# Mutating a nanobody against an EfeO-type cupredoxin-like domain

The nanobody covered a largely hydrophobic patch of β-strands and adjoining loops on an EfeO-type cupredoxin-like domain-containing protein from a Deltaproteobacteria bacterium. All structures and binding effects described here were computed, not measured.

Target sequence: MSKQKERTVVIAIKPNERVRNAYDFTYEPTTVHVLAGDKLRFELKDTSLESAFLLFDTPVSNGAFQIAVGSKASPEGKMASFPQSGVHHYRFVGIHEGELIADAYCPSVIVH

Starting nanobody: EVQLVESGGGLVQAGGSLRLSCVASGITLSGNILAWYRQPPGNERDWVATIYKSRSIYADSVKGRFTVSRDNAKNTLYLQMNSLEPEDTATYYCWDINNGIWGQGTLVTVSS

Here is the predicted structure of the unmutated complex.
């Protein structure tokens, strides 16, 4: 049988070099595939944020629509499960140096 | 007791305007990330807008027509909706993302 790997989405944020006060986001991977009931770990590489959340279009873990992710106060990754099959999008928001940062791009979780 | 209460929904003709209010009690909204979501009949909740301090971001479908704002002295979040279209028909929810608290919703119906 293949080796067991924990599925993890790693999120990184860096300042946009062309637009002041704008940020670039990377998601590895931007689309992740899981079976219903599987758990995903979400990790934020940059822990300098005051707060950070992933906002889902469907309830995840315990019926919540949001997960607090690796900020300065809580740097560890967060597990979430997706009970409903389908294509689900999520959105990043956070606070960095007192300013709202958010990504217009919405990565996805495809639940089979 | 902590709650968010939306008001201002109702029936409006296409092209019309409405202003929604979301009043918080038991918590202070200043310093939090706040959002408006909407749930069209028979559909999942869709993101509308997010606000933190003076910075706001909007879904493409409402950009230029909707404006989110807040009055910290009244502990109230607002959504000004202009140039309404039938596809804006939904129950509108305010959300305090930091505390994970939703309002109970206010119904907006846009007739053609």
């Amino acid at each position: 049988m293949s080796k067991q790997k924990e599925r993890t989405v790693v999120i990184a944020i860096k300042p946009n070099e062309r637009v002041r006060n704008a940020y670039d986001f990377t998601y590895e991977p931007t689309t992740v595939h899981v079976l219903a009931g599987d758990k995903l770990r979400f990790e934020l590489k940059d822990t300098s944020l005051e707060s950070a959340f992933l906002l889902f279009d469907t309830p995840v873990s315990n019926g919540a629509f949001q997960i607090a992710v690796g900020s300065k106060a809580s740097p560890e990754g967060k597990m979430a499960s997706f009970p409903q099959s389908g294509v689900h999008h999520y959105r990043f928001v956070g606070i960095h140096e007192g300013e709202l940062i958010a990504d217009a791009y919405c990565p996805s979780v495809i639940v089979h | 007791e902590v709650q968010l209460v939306e008001s201002g929904g109702g029936l409006v003709q296409a092209g019309g305007s409405l202003r929604l209010s979301c009043v918080a009690s038991g918590i202070t909204l200043s310093g939090n990330i706040l959002a408006w979501y909407r749930q069209p009949p028979g559909n999942e909740r869709d993101w509308v807008a997010t606000i933190y301090k003076s910075r706001s971001i909007y879904a493409d479908s409402v950009k230029g027509r909707f404006t989110v704002s807040r009055d910290n002295a009244k502990n109230t979040l607002y959504l000004q909706m202009n140039s309404l279209e039938p596809e804006d028909t939904a129950t509108y929810y305010c959300w305090d993302i930091n505390n994970g608290i939703w309002g109970q919703g206010t119904l907006v119906t846009v007739s053609s």

Numbering is sequential along each chain rather than by an antibody scheme, and residues are the nanobody's unless labelled as the target's. Each variant was built on and compared with the template, the best design up to that point.

Initially, Ile33 in CDR1 and Tyr52 in CDR2 lay against target Ile95, while Trp95 and Ile97 in CDR3 met target Leu55. Framework residues Arg45 and Trp102 covered target Phe65.

## Ile33→Phe, Arg55→Ser, Ile97→Val

Predicted binding was reduced. Phe33 kept target Phe53 and Ile95 and also reached target Val93, Gly94 and Leu100. Ser55 still met target Leu100, and Val97 preserved the backbone hydrogen bond to target Gln66. The broader contacts did not explain the loss.

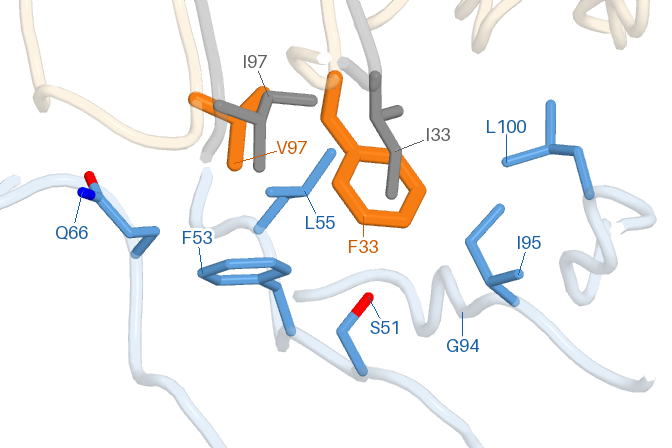
Ile33→Phe and Ile97→Val near target Phe53, Leu55 and Ile95, with old side chains gray, new ones orange and target residues blue. The close-ups each come from a single predicted structure, whose polar contacts are dashed; the description keeps to bonds found in a majority of the models.

## Ile33→Val, Tyr52→Asn, Ile97→Asn

These mutations were predicted to destabilize the complex greatly, and no reliable pose emerged. Shortening Ile33 and making the other two positions polar probably stripped hydrophobic cover from target Phe53, Leu55, Ile95 and Leu100.

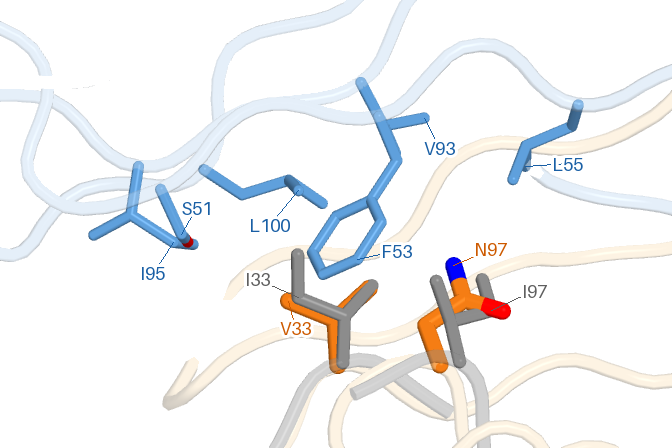
Ile97→Asn and Ile33→Val, overlaid on the template pose near target Phe53, Leu55 and Ile95.

## Tyr52→Pro, Arg55→Lys, Gly100→Asp

The combination was computed to be highly unfavorable, leaving the nanobody's placement uncertain. Tyr52 had rested on target Ile95 and Leu100; proline lacks its reach and may also have distorted CDR2.

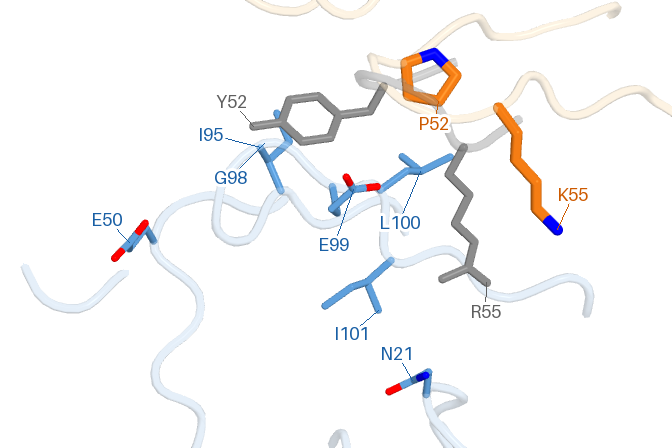
Tyr52→Pro and Arg55→Lys near target Ile95, Glu99 and Leu100.

## Thr50→Arg, Tyr52→Val, Asn98→Tyr

Predicted binding fell sharply, with no dependable pose. Arginine put a long, charged side chain where Thr50 had met target Leu100, while valine removed the neighboring aromatic ring. Either could have disrupted packing, as could the bulkier Tyr98 beside target Phe53.

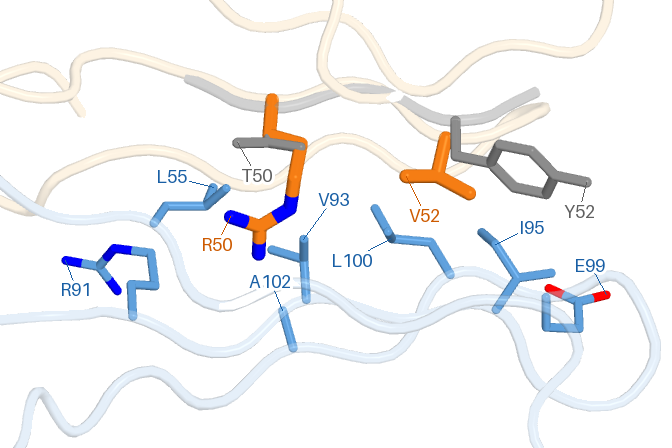
Thr50→Arg and Tyr52→Val, overlaid on the template pose near target Val93, Ile95 and Leu100.

## Tyr52→Asp, Ile57→Gly, Ile97→Arg

This variant was predicted to destabilize the complex severely and could not be placed with confidence. Ile57 had only grazed target Ala102, so the likelier cause was the charge introduced at two hydrophobic contacts, where shedding water would be costly.

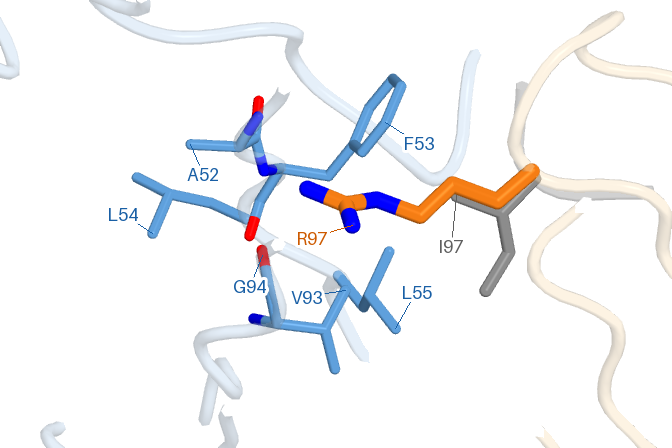
Ile97→Arg, overlaid on the template pose near target Phe53 and Leu55.

## Lys53→Arg, Arg55→Lys, Gly100→Asp

Predicted binding was improved, and this variant became the template. Lys55 exchanged arginine's packing on target Leu100 for a salt bridge with target Glu99. Asp100 lay against target Ala64 and Gln66, where glycine had only brushed the latter. Arg53, like the lysine, made slight contact with target Gly98. Two of these mutations had also accompanied Tyr52→Pro, suggesting that proline drove that earlier loss.

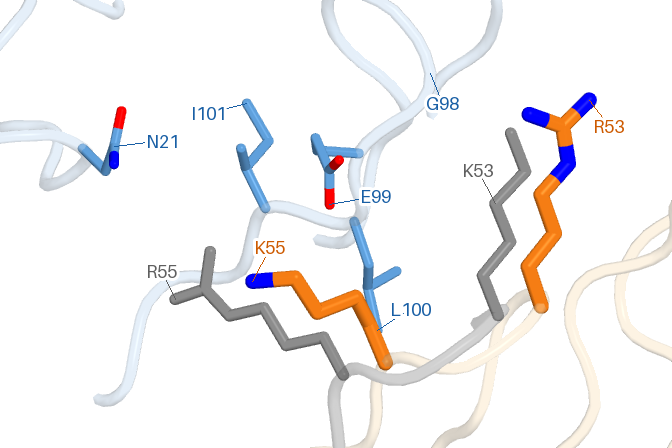
Arg55→Lys and Lys53→Arg near target Gly98, Glu99 and Leu100.

## Ile33→Arg, Tyr52→Ser, Ile57→Met

The set was computed to be strongly unfavorable and gave no trustworthy pose. The residues flanking target Ile95 became charged and small, respectively, which probably outweighed the milder change at Ile57, by then resting on target Leu100.

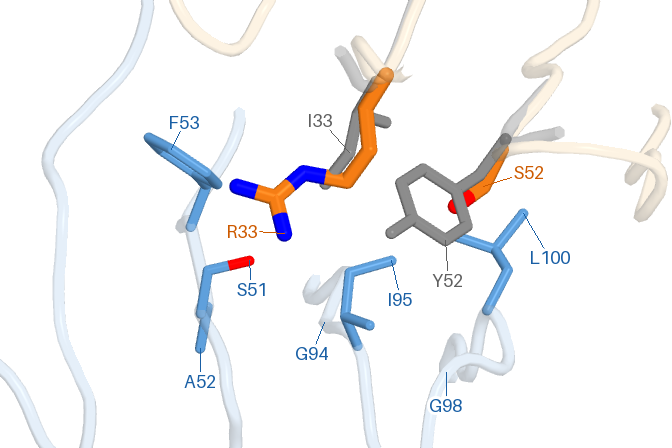
Ile33→Arg and Tyr52→Ser, overlaid on the template pose near target Phe53, Ile95 and Leu100.

## Lys55→His, Ile57→Tyr, Ile97→Pro

Predicted binding was greatly reduced, and the pose was unresolved. Mostly neutral histidine would poorly replace the salt bridge to target Glu99, and tyrosine added bulk beside target Leu100. Proline, lacking an amide hydrogen, may have disturbed the backbone hydrogen bond to target Gln66.

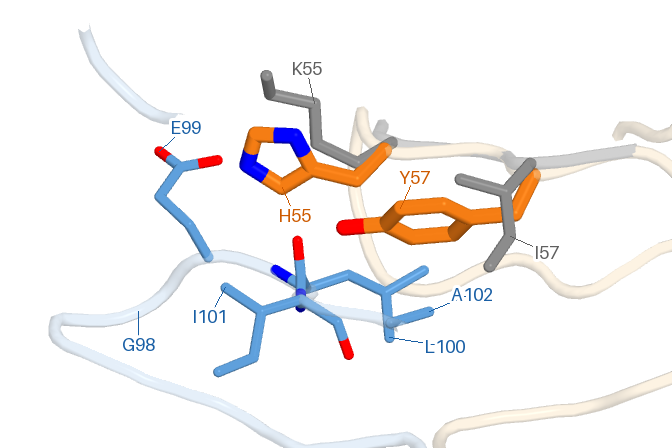
Ile57→Tyr and Lys55→His, overlaid on the template pose near target Glu99, Leu100 and Ala102.

## Tyr52→Trp, Ile97→Phe, Asn98→Trp

A large destabilization was predicted, without a credible pose. All three side chains grew, possibly crowding target Phe53, Leu55 and Ile95. Added aromatic surface was apparently no substitute for fit.

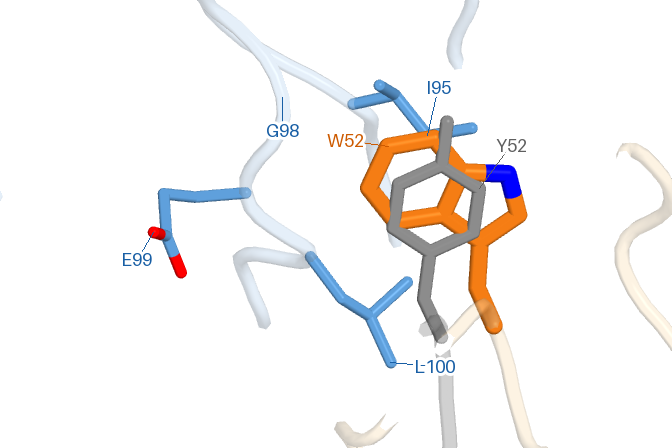
Tyr52→Trp near target Ile95 and Leu100.

## Thr50→Ser, Tyr52→Gly, Asn98→His

This variant was computed to be unfavorable. His98 stayed on target Phe53 and added a hydrogen bond to target Ser51, but Ser50 and Gly52 only skimmed target Leu100. Ile33 left target Phe53 for target Val93, Gly94 and Leu100, and the Lys55 salt bridge disappeared. The new hydrogen bond seemingly could not offset the thinner CDR2 packing.

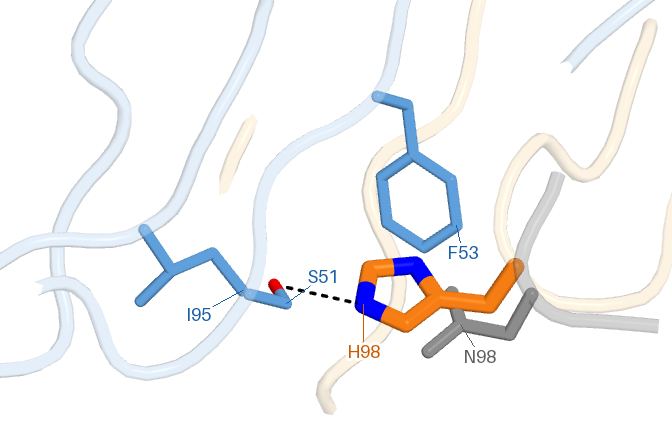
Asn98→His near target Ser51, Phe53 and Ile95.

## Ser30→Glu, Thr50→Ile, Asn98→Met

These mutations were predicted to stabilize the complex and were carried forward as the new template. Met98 kept asparagine's contact with target Phe53, offering the ring a flexible, nonpolar partner. Ile50 traded threonine's packing on target Leu100 for light contact with target Leu55, Val93 and Leu100. Position 30 in CDR1 made no steady contact before or after.

The Lys55 salt bridge was lost, but in this template Arg53 and Lys55 hydrogen-bonded to the backbone of target Gly98 and Leu100, respectively. A better hydrophobic match may explain the gain, although no mutation was isolated.

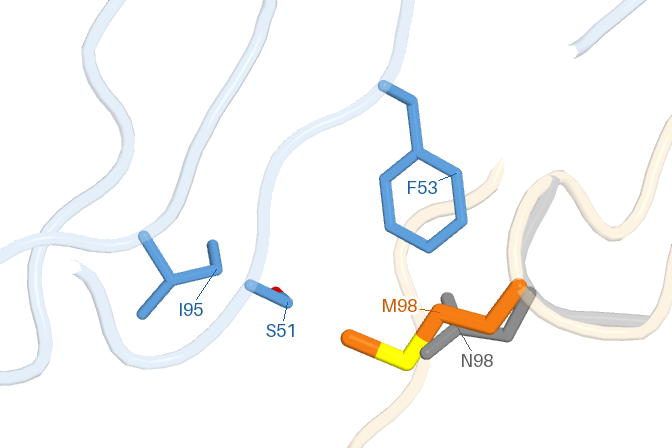
Asn98→Met near target Ser51, Phe53 and Ile95.

## Arg53→Asn, Lys55→Leu, Trp95→Phe

Predicted binding was markedly reduced. Both CDR2 hydrogen bonds to the target backbone vanished: Asn53 lost steady contact, and Leu55 lay against target Glu99. The smaller Phe95 only grazed target Leu55, Phe65 and Gln66, which tryptophan had covered. A new salt bridge from Asp46 to target Arg91 and a hydrogen bond from Asp100 to the target Phe65 backbone did not compensate.

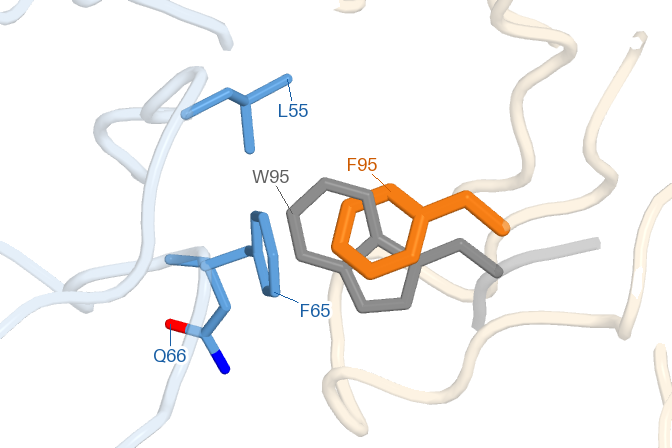
Trp95→Phe near target Leu55, Phe65 and Gln66.

## Ile33→Arg, Tyr52→Phe, Met98→Ala

The trio was computed to be very unfavorable, with no reliable placement. Arginine again brought charge toward target Phe53 and Ile95, while alanine removed most of the side chain that position 98 had set against target Phe53. The cost of losing the tyrosine hydroxyl could not be separated from these changes.

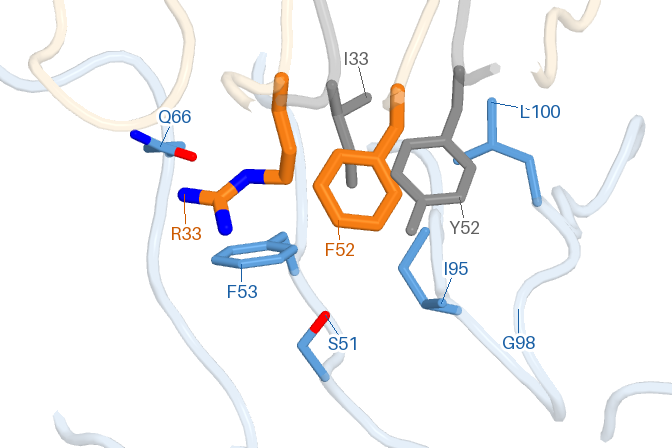
Tyr52→Phe and Ile33→Arg near target Phe53, Ile95 and Leu100.

## Ile50→Thr, Ser54→Thr, Met98→Lys

This variant was predicted to destabilize the complex. Thr50 regained its packing on target Leu100, Lys98 still met target Phe53, and position 54 remained without steady contact. Ile57 also reached target Ala102. The contacts offered little explanation, though greater polarity at positions 50 and 98 may have suited this surface less well.

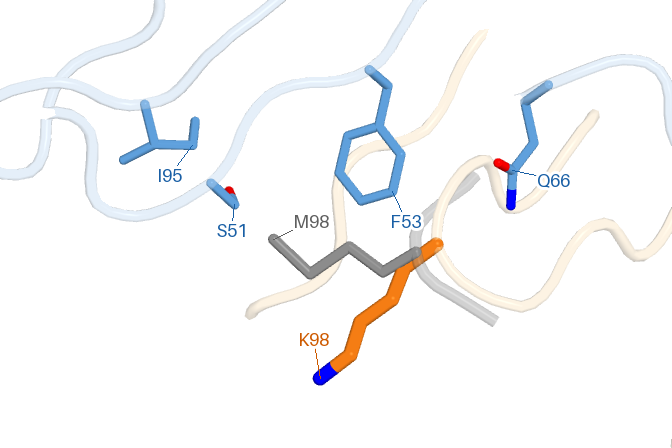
Met98→Lys near target Ser51, Phe53 and Ile95.

## Ile33→Tyr, Tyr52→Lys, Arg53→Val

Predicted binding dropped steeply, and no pose was convincing. Bulk and charge around target Ile95 may have spoiled the fit, and valine's side chain could not reproduce arginine's hydrogen bond to target Gly98.

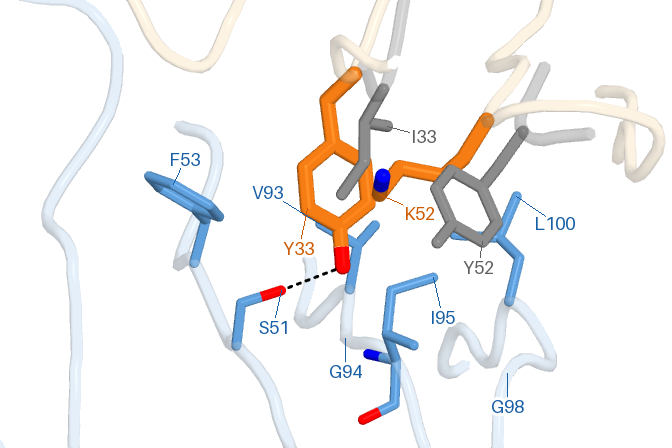
Ile33→Tyr and Tyr52→Lys near target Phe53, Ile95 and Leu100.

## Tyr52→Leu, Arg53→Ser, Trp95→Leu

These mutations were computed to be strongly unfavorable, leaving the pose undetermined. Leucine retained hydrophobicity but probably covered less of target Ile95 and Leu100 on one side, and of target Leu55 and Phe65 on the other. Serine was likely too short to reach target Gly98.

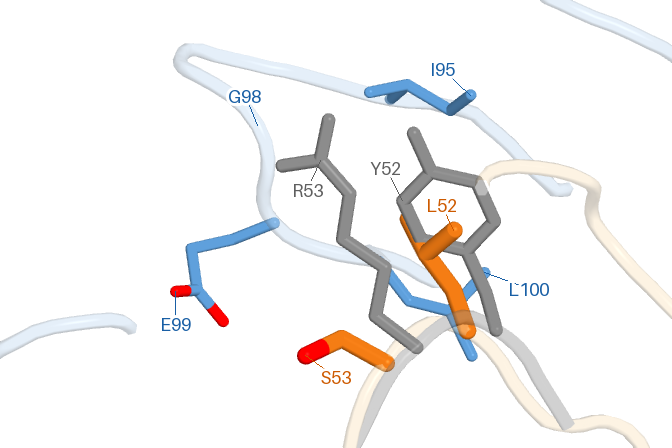
Tyr52→Leu and Arg53→Ser near target Ile95, Gly98 and Leu100.

## Ile50→Leu, Tyr52→Phe, Ile97→Ala

Predicted binding was much reduced. Leu50 packed more closely on target Val93 and Leu100, and Phe52 kept tyrosine's partners while adding target Glu99. Framework Glu44 moved from near the like-charged target Asp57 to target Thr58, and Ile57 left target Leu100. Ala97 lost target Phe53 and the hydrogen bond to target Gln66, and only brushed target Leu55, making it a plausible cause.

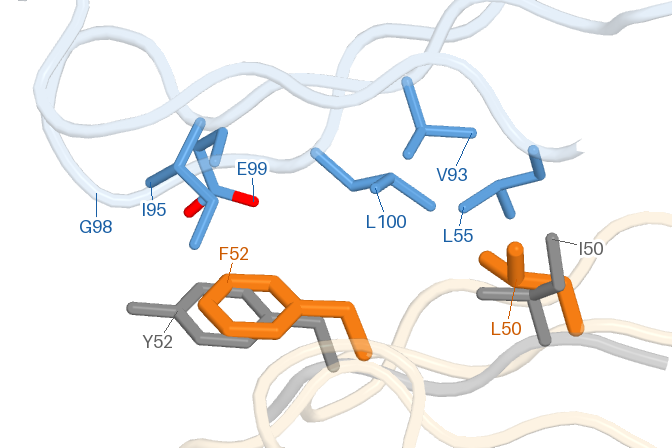
Tyr52→Phe and Ile50→Leu near target Val93, Ile95 and Leu100.

## The best design and the target's preferences

The best design combined Ser30→Glu, Thr50→Ile, Lys53→Arg, Arg55→Lys, Asn98→Met and Gly100→Asp. Its predicted binding was far better than that of the starting nanobody, although its interface was modelled with only moderate confidence.

Final nanobody: EVQLVESGGGLVQAGGSLRLSCVASGITLEGNILAWYRQPPGNERDWVAIIYRSKSIYADSVKGRFTVSRDNAKNTLYLQMNSLEPEDTATYYCWDIMNDIWGQGTLVTVSS

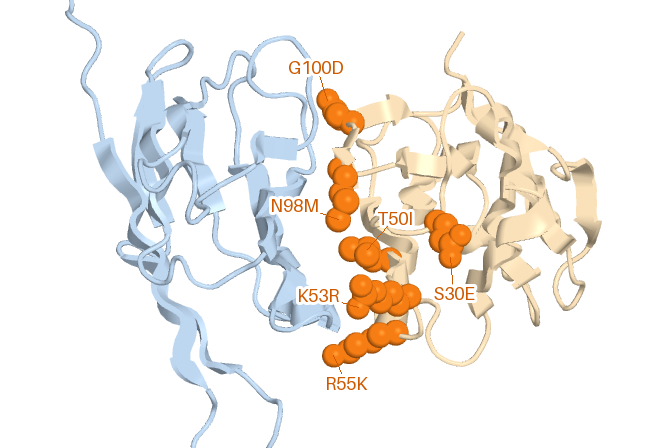
The final complex, with the target pale blue, the nanobody pale orange and side chains that differ from the start as orange spheres.

The predictions favored retaining a closely fitted hydrophobic core: Ile33 on target Phe53 and Ile95, Tyr52 on target Ile95 and Leu100, Trp95 across target Leu55, Phe65 and Gln66, and Ile97 on target Phe53 and Leu55, with its backbone hydrogen bond to target Gln66. Every variant altering one of these had reduced predicted binding, though always alongside other mutations. Framework residues Arg45, Trp47 and Trp102 also contacted the target but were never varied.

Around that core, the predictions favored nonpolar side chains at positions 50 and 98, long basic ones at 53 and 55 to reach the backbone of target Gly98 and Leu100, and aspartate at 100 beside target Gln66. They argued against charging, shrinking or enlarging the core side chains, or placing proline among them, and new contacts elsewhere did not make up for such changes.